# Tuning a nanobody against a Paraburkholderia death domain-containing protein

The target, a death domain-containing protein from Paraburkholderia: MVPYLSERENSIEHVNATCLRLFDRWCETRSVVPLTYLLRAWPMMNGDPETLRRLATALREIRRQHLHDSNDTAFQEICELSDCVEDLLALSSLPTWLTSGW

The starting nanobody: QVQLVETGGGLVQPGGSLRLSCTASGFTFDDLYTHWVRQAPGKGLEWLSGIKISTGKIFYADSVKGRFTISRDNAKNTLYLQMNSLQPDDTAVYFCAKLVRDDYGRFYLYWGQGTQVTVSS

Computed backbone of the complex, before any changes:
Amino acid sequence: MVPYLSERENSIEHVNATCLRLFDRWCETRSVVPLTYLLRAWPMMNGDPETLRRLATALREIRRQHLHDSNDTAFQEICELSDCVEDLLALSSLPTWLTSGW
Amino acid sequence: QVQLVETGGGLVQPGGSLRLSCTASGFTFDDLYTHWVRQAPGKGLEWLSGIKISTGKIFYADSVKGRFTISRDNAKNTLYLQMNSLQPDDTAVYFCAKLVRDDYGRFYLYWGQGTQVTVSS
């Protein structure tokens, strides 16, 4: 059983776990390009802004290339993941006094 | 104190062979994957192969399938990459990377320092 986590920690864990499912799938299909992008940016340790930016960039590149060769299930998961990472990044850009109490 | 160390790189002639080693120490986390990745001069990273630890299943990029073989020695906590039929395009720094998960479900990716492989006449 996983200990209680904050909403931010839950989101980070969700992103990392979703990346693992994609990673497993891409290993099975030997999809070198998305694996290479993901290895540069994943996993996120604690979601610092640099790590979030790298993952957001990697997901945008994977999403762009996946439009040509993807099935619908993988594409939807990549889009949802990209949205989640970009939301986390936007929150990290806020001044500390705006995010206190979150 | 986790550490990954690659060894076995060097200079070889085209058509030659090398065996790289990746030795892990200090790991107490749940192992998920160990990968081999390379970076050629002036280029980005390229995923080459990996092993999913829970199943033992091994995956190879098409560019190296049939030429490169992963094996392991669990007693020595070492993963090997046997590289045959090496060509100049295989010249790169070769890294191993280990994906692990701790007791709280957090993921970590650890990298070795890399070992240089040069294929030249």

The site is mostly helical. Target L20, F23, L39, W42, P43 and M45 offer a hydrophobic surface, met largely by the binder's CDR3, while the acidic target residues D24 and E28 face CDR1 and CDR2. Numbering is sequential along each chain, with no antibody scheme. All structures and outcomes here are computed predictions, with nothing measured experimentally.

## Step 1: K to R at position 57

Swapping K for R at position 57 leaves predicted affinity about the same. Either side chain forms a salt bridge from CDR2 to target E28, and K stays.

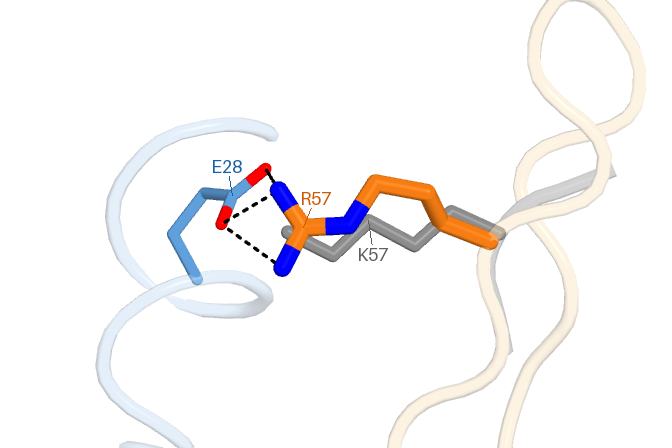
K to R at position 57 near target E28, with the old side chain gray, the new one orange and the target blue. The close-ups each come from a single predicted structure, whose polar contacts are dashed; the text follows the consensus of the predictions, so the two can differ.

## Step 2: Y to W at position 33

Y to W at position 33 is predicted to weaken binding greatly. The CDR1 tyrosine lies against target F23, D24 and C27 and hydrogen-bonds to D24. Tryptophan is bulkier and lacks that hydroxyl, which may matter, but the variant cannot be placed reliably.

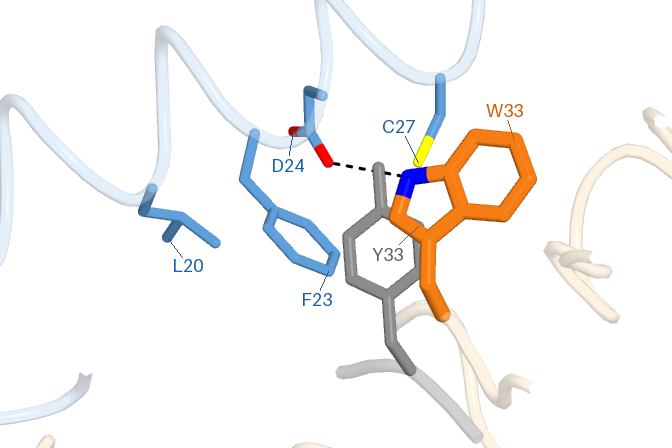
Y to W at position 33, with target L20, F23, D24 and C27.

## Step 3: F to Y at position 107, L to Y at position 109

With tyrosine at both 107 and 109, predicted affinity is lower. In CDR3, position 107 trades target A17 for W42, while 109 keeps target L39 and P43. Hydroxyls may be costly to bury on this largely nonpolar surface.

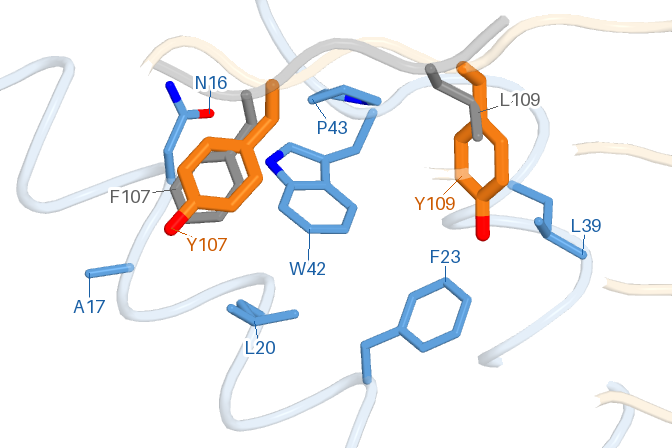
Tyrosines introduced at 107 and 109, with target L20, L39, W42 and P43.

## Step 4: H to Y at position 35, F to T at position 107

Tyrosine at 35 with threonine at 107 is predicted to destabilize the complex. Binder Y35 adds target L39 and binder R106 reaches target E13, but T107 loses target N16, A17 and L20, keeping only P43. That lost packing plausibly outweighs the gains.

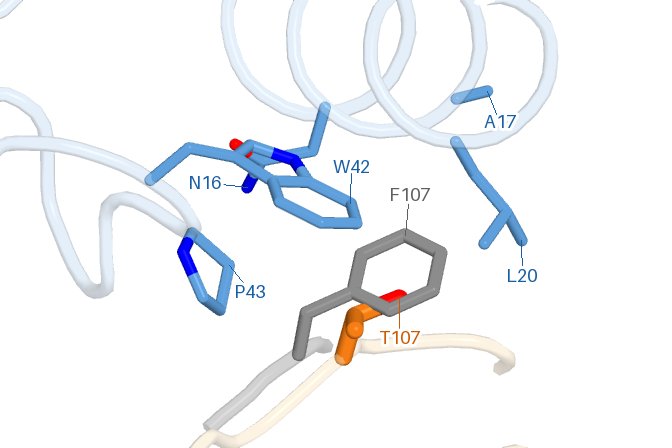
F to T at position 107, with target N16, A17, L20 and P43.

## Step 5: F to M at position 107

F to M at position 107 is predicted to strengthen binding greatly, giving a new best design so far. Methionine keeps target N16, L20 and P43 and exchanges A17 for W42. A flexible hydrophobic chain probably fits here better than a rigid ring.

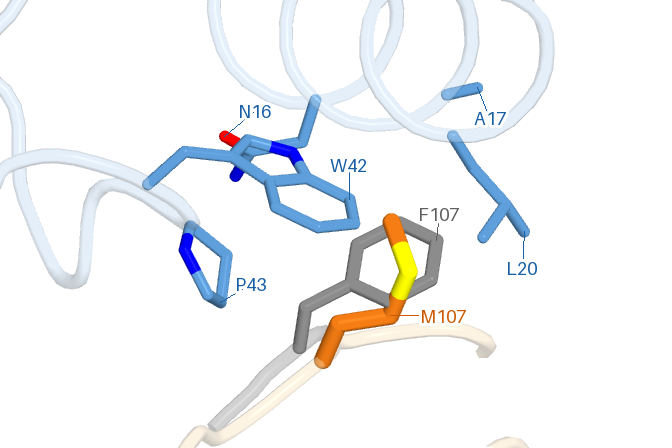
F to M at position 107, with target N16, A17, L20, W42 and P43.

## Step 6: K to Y at position 57, Y to L at position 104

Predicted affinity is far lower with tyrosine at 57 and leucine at 104. Position 57 loses its salt bridge to target E28, 104 loses target P3, and the binder shifts. Neither new residue finds a steady partner, so either could be responsible.

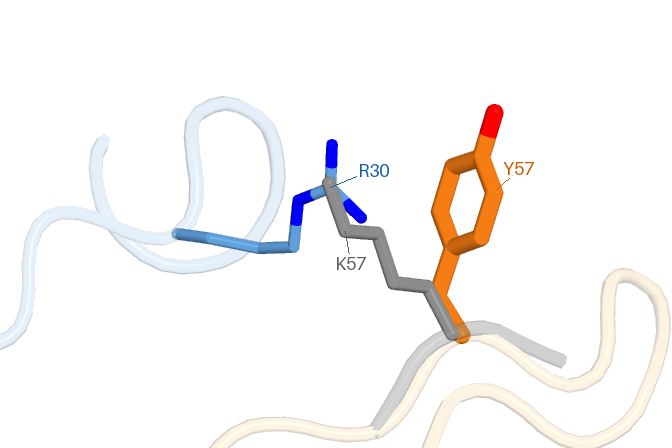
K to Y at position 57 near target R30, with the old binder overlaid on the new pose.

## Step 7: L to Y at position 109

Alone on the M107 design, L to Y at position 109 is predicted to diminish binding sharply. Leucine touches target L39, and tyrosine adds W42 and P43, so lost contacts are not the explanation. Its bulk or hydroxyl may fit poorly.

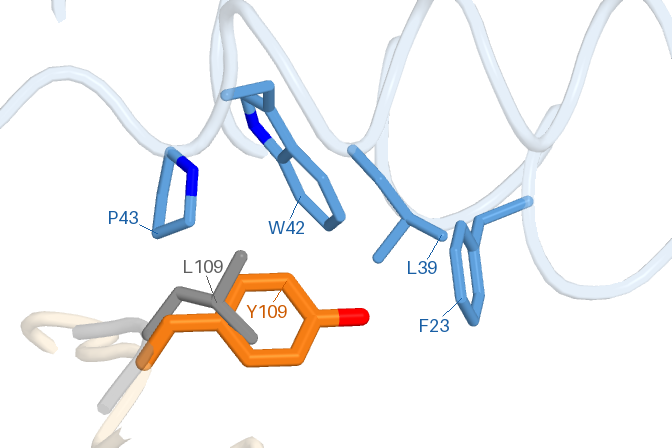
L to Y at position 109, with target F23, L39, W42 and P43.

## Step 8: M to L at position 107, L to M at position 109

Leucine at 107 with methionine at 109 is predicted to boost binding, and both carry forward. Position 107 keeps the same partners, while 109 moves from target L39 to W42 and P43. The pair may fit that patch more snugly, though their contributions cannot be separated.

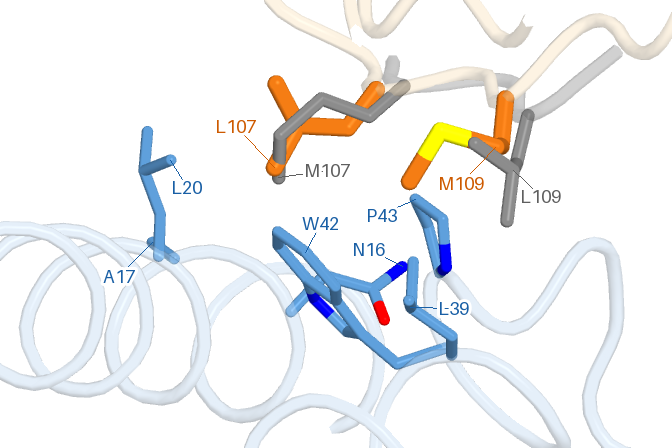
M to L at 107 and L to M at 109, with target L20, L39, W42 and P43.

## Step 9: H to L at position 35, R to K at position 106

Leucine at 35 and lysine at 106 are predicted to stabilize the complex, and both join the best design so far. Binder L35 meets target F23 as histidine did, perhaps as a better nonpolar match. Binder K106 only grazes target E13 and M45, but may contribute. Binder Y33 loses its packing against target D24 while keeping the hydrogen bond.

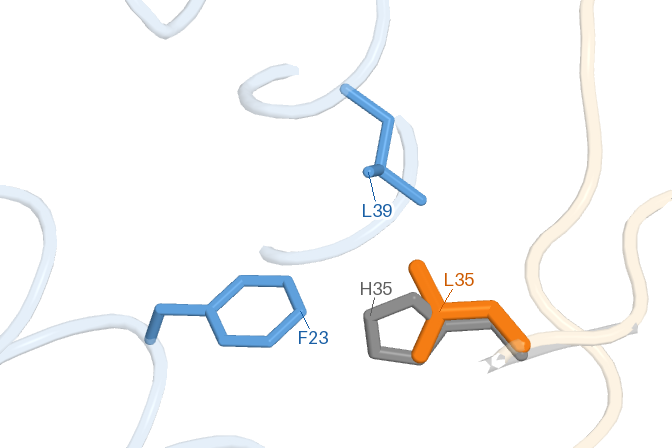
H to L at position 35, with target F23 and L39.

## Step 10: L to Y at position 99, Y to I at position 108

Tyrosine at 99 with isoleucine at 108 is predicted to weaken binding severely. Position 99 gains target F23, but 108 lets go of target M45 and binder L107 loses target N16. The larger ring may displace its CDR3 neighbours, or losing M45 may be the main cost.

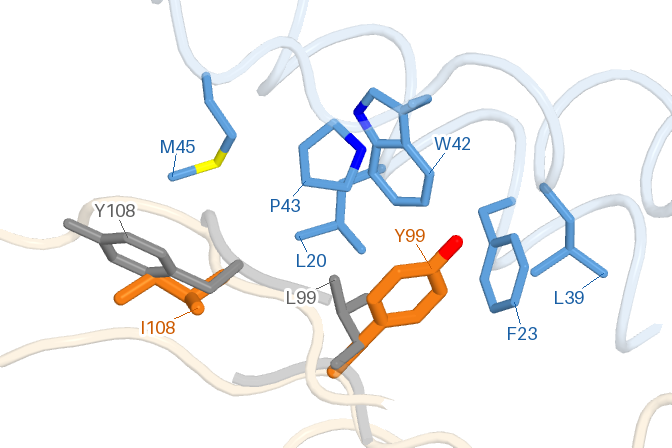
L to Y at 99 and Y to I at 108, with target F23, W42, P43 and M45.

## Step 11: Y to R at position 33, K to R at position 106

Arginines at 33 and 106 leave predicted affinity essentially unchanged, and neither is kept. Binder R33 forms a salt bridge to target D24 as binder K52 loses its own, and R106 rests against target L5 and E13. Gains and losses seem to cancel.

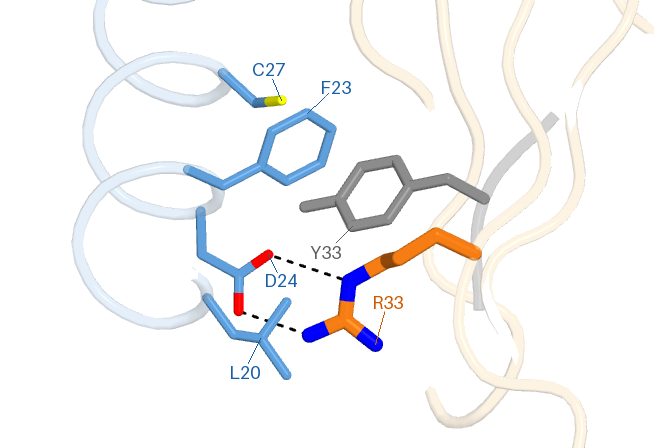
Y to R at position 33, with target L20, F23, D24 and C27.

## Step 12: Y to K at position 33, L to M at position 99

Predicted affinity falls steeply with lysine at 33 and methionine at 99. Lysine pairs with target D24 but gives up C27, and methionine holds target W42 without P43. Binder L32 also leaves target L20, so thinner packing is a likely cause.

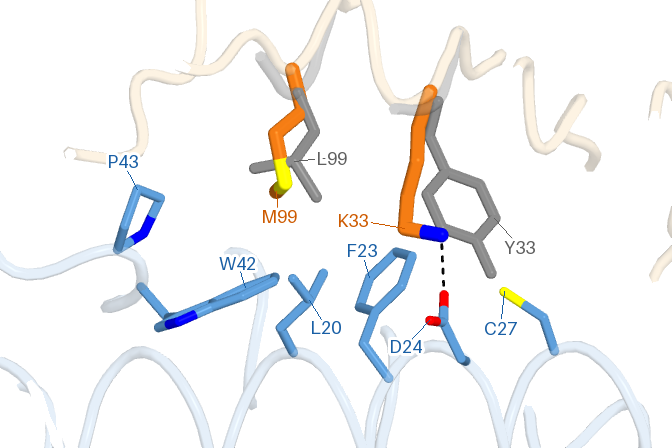
Y to K at 33 and L to M at 99, with target D24, C27, W42 and P43.

## Step 13: K to S at position 52, K to Y at position 57

Serine at 52 with tyrosine at 57 is predicted to destabilize the complex greatly. The lysines that paired with target D24 and E28 are both gone, and no dependable pose emerges. Those charges probably help position CDR2.

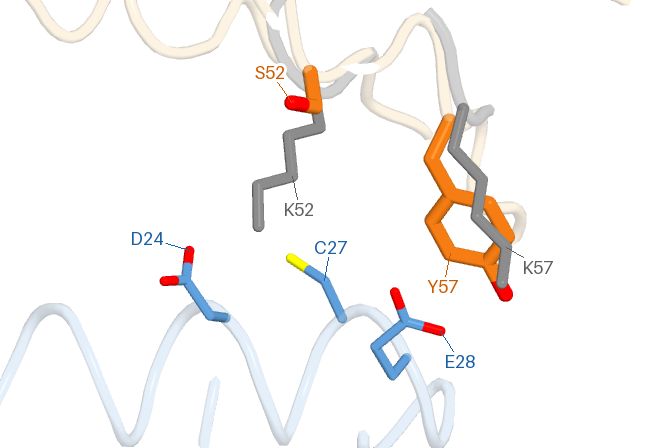
K to S at 52 and K to Y at 57, overlaid on the earlier pose, with target D24, C27 and E28.

## Step 14: L to I at position 32, L to F at position 99

Isoleucine at 32 and phenylalanine at 99 give much lower predicted affinity. Position 32 loses target L20, while the ring at 99 spreads onto target L20 and F23. As in step 10, an aromatic here may crowd the interface, though a second mutation again clouds the reading.

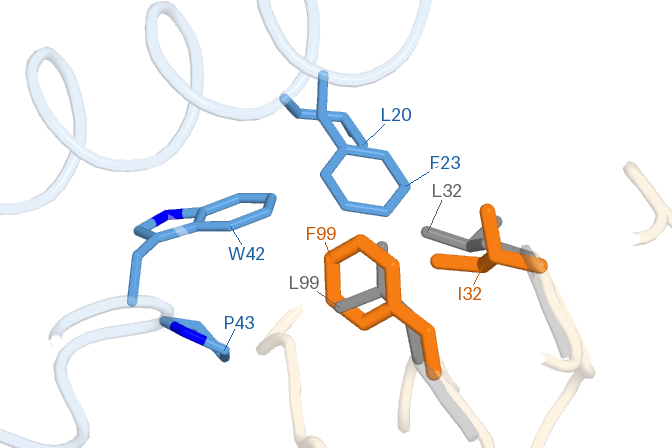
L to I at 32 and L to F at 99, with target L20, F23, W42 and P43.

## Step 15: L to V at positions 35 and 99

Valine at both 35 and 99 is predicted to diminish binding. Position 35 now scarcely reaches target F23, and 99 loses target P43. Valine appears too short at one or both sites.

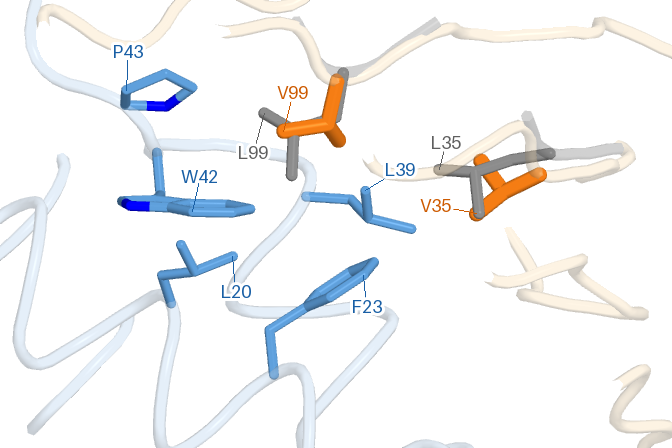
L to V at 35 and 99, with target F23, L39, W42 and P43.

## Step 16: Y to K at position 33

By itself, Y to K at position 33 is predicted to weaken binding. The salt bridge to target D24 apparently fails to repay lost packing on target C27, L20 and E28. The drop is smaller than in step 12, suggesting that methionine at 99 carries its own cost.

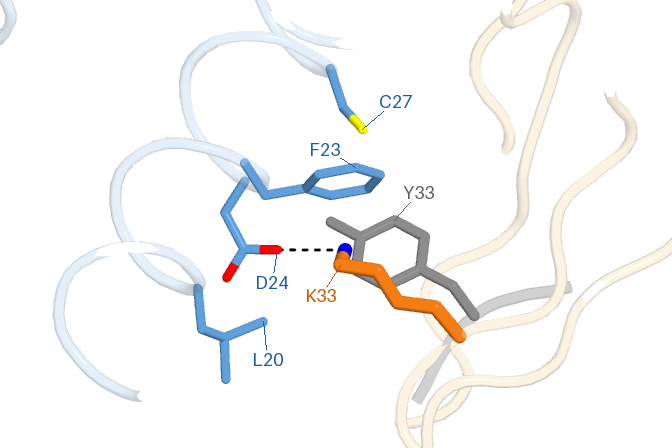
Y to K at position 33, with target L20, F23, D24 and C27.

## Step 17: Y to L at position 33

With Y to L at position 33, predicted affinity is far lower. The pose is too uncertain to read, but leucine cannot offer target D24 the polar partner that tyrosine, arginine and lysine do.

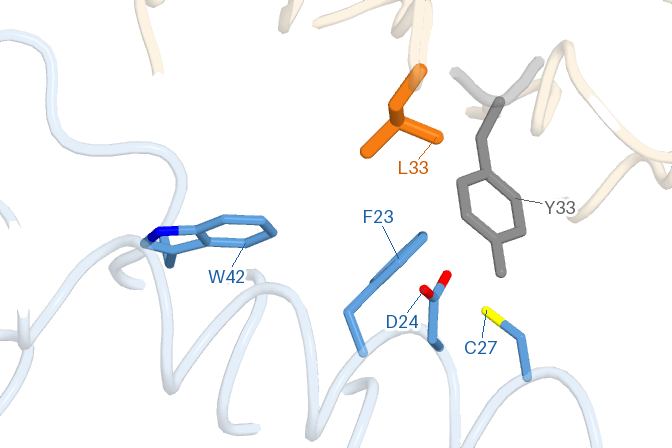
Y to L at position 33, with target F23, D24, C27 and W42.

## Step 18: L to H at position 35, L to F at position 107

Restoring histidine at 35 and phenylalanine at 107 is predicted to destabilize the complex. Both keep the leucines' partners, and the phenylalanine adds target A17, but binder L32 loses target L20. The result fits a preference for aliphatic residues at one or both positions.

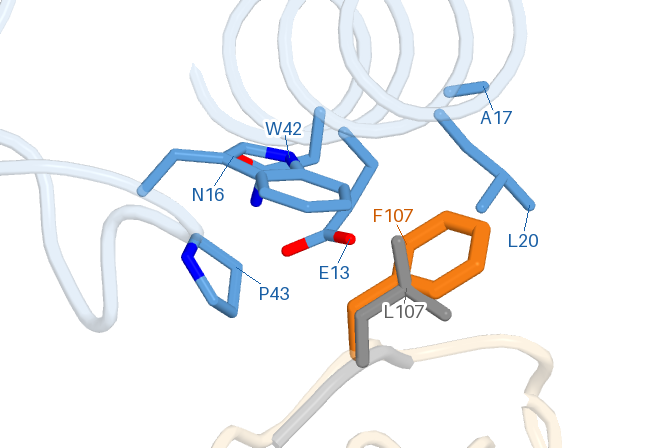
L to F at position 107, with target N16, A17, L20 and P43.

## The final design

The best design overall comes from step 9: QVQLVETGGGLVQPGGSLRLSCTASGFTFDDLYTLWVRQAPGKGLEWLSGIKISTGKIFYADSVKGRFTISRDNAKNTLYLQMNSLQPDDTAVYFCAKLVRDDYGKLYMYWGQGTQVTVSS

It carries H to L at position 35, R to K at position 106, F to L at position 107 and L to M at position 109. Its interface is confidently modelled, and its predicted affinity is far higher than the starting nanobody's.

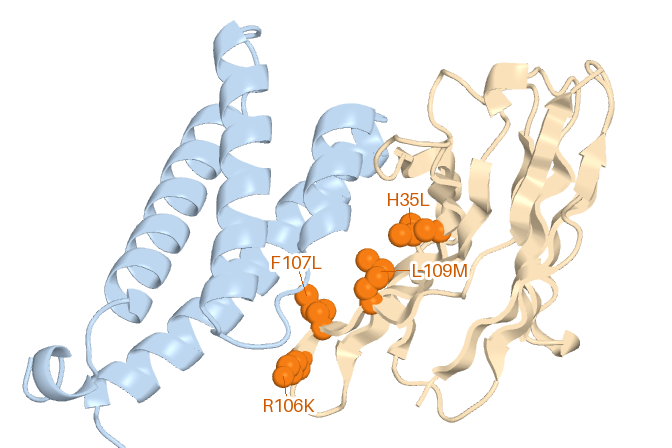
The final complex, with the target pale blue, the binder pale orange and the mutated side chains as orange spheres.

## What this target wants

The predictions favor medium-sized, nonaromatic side chains over the hydrophobic patch: binder L35 on target F23, L99 on target W42 and P43, L107 on target N16, L20 and P43, and M109 on target P43. Only at 107 is a gain isolated, by replacing phenylalanine with methionine.

At the acidic edge, they favor binder Y33, which both packs and hydrogen-bonds to target D24, and positive charges at 52 and 57 for target D24 and E28. Arginine serves about equally at 57, and at 33 when paired with arginine at 106. Binder L32 and Y108 cover target L20 and M45. Binder W47, F59 and D62 also make contacts but are never varied.

The predictions argue against tryptophan, leucine or lysine at 33 and tyrosine at 109. Paired mutations also caution against removing the CDR2 charges or replacing leucine at 99. A larger side chain that touches more of this target does not necessarily raise predicted affinity.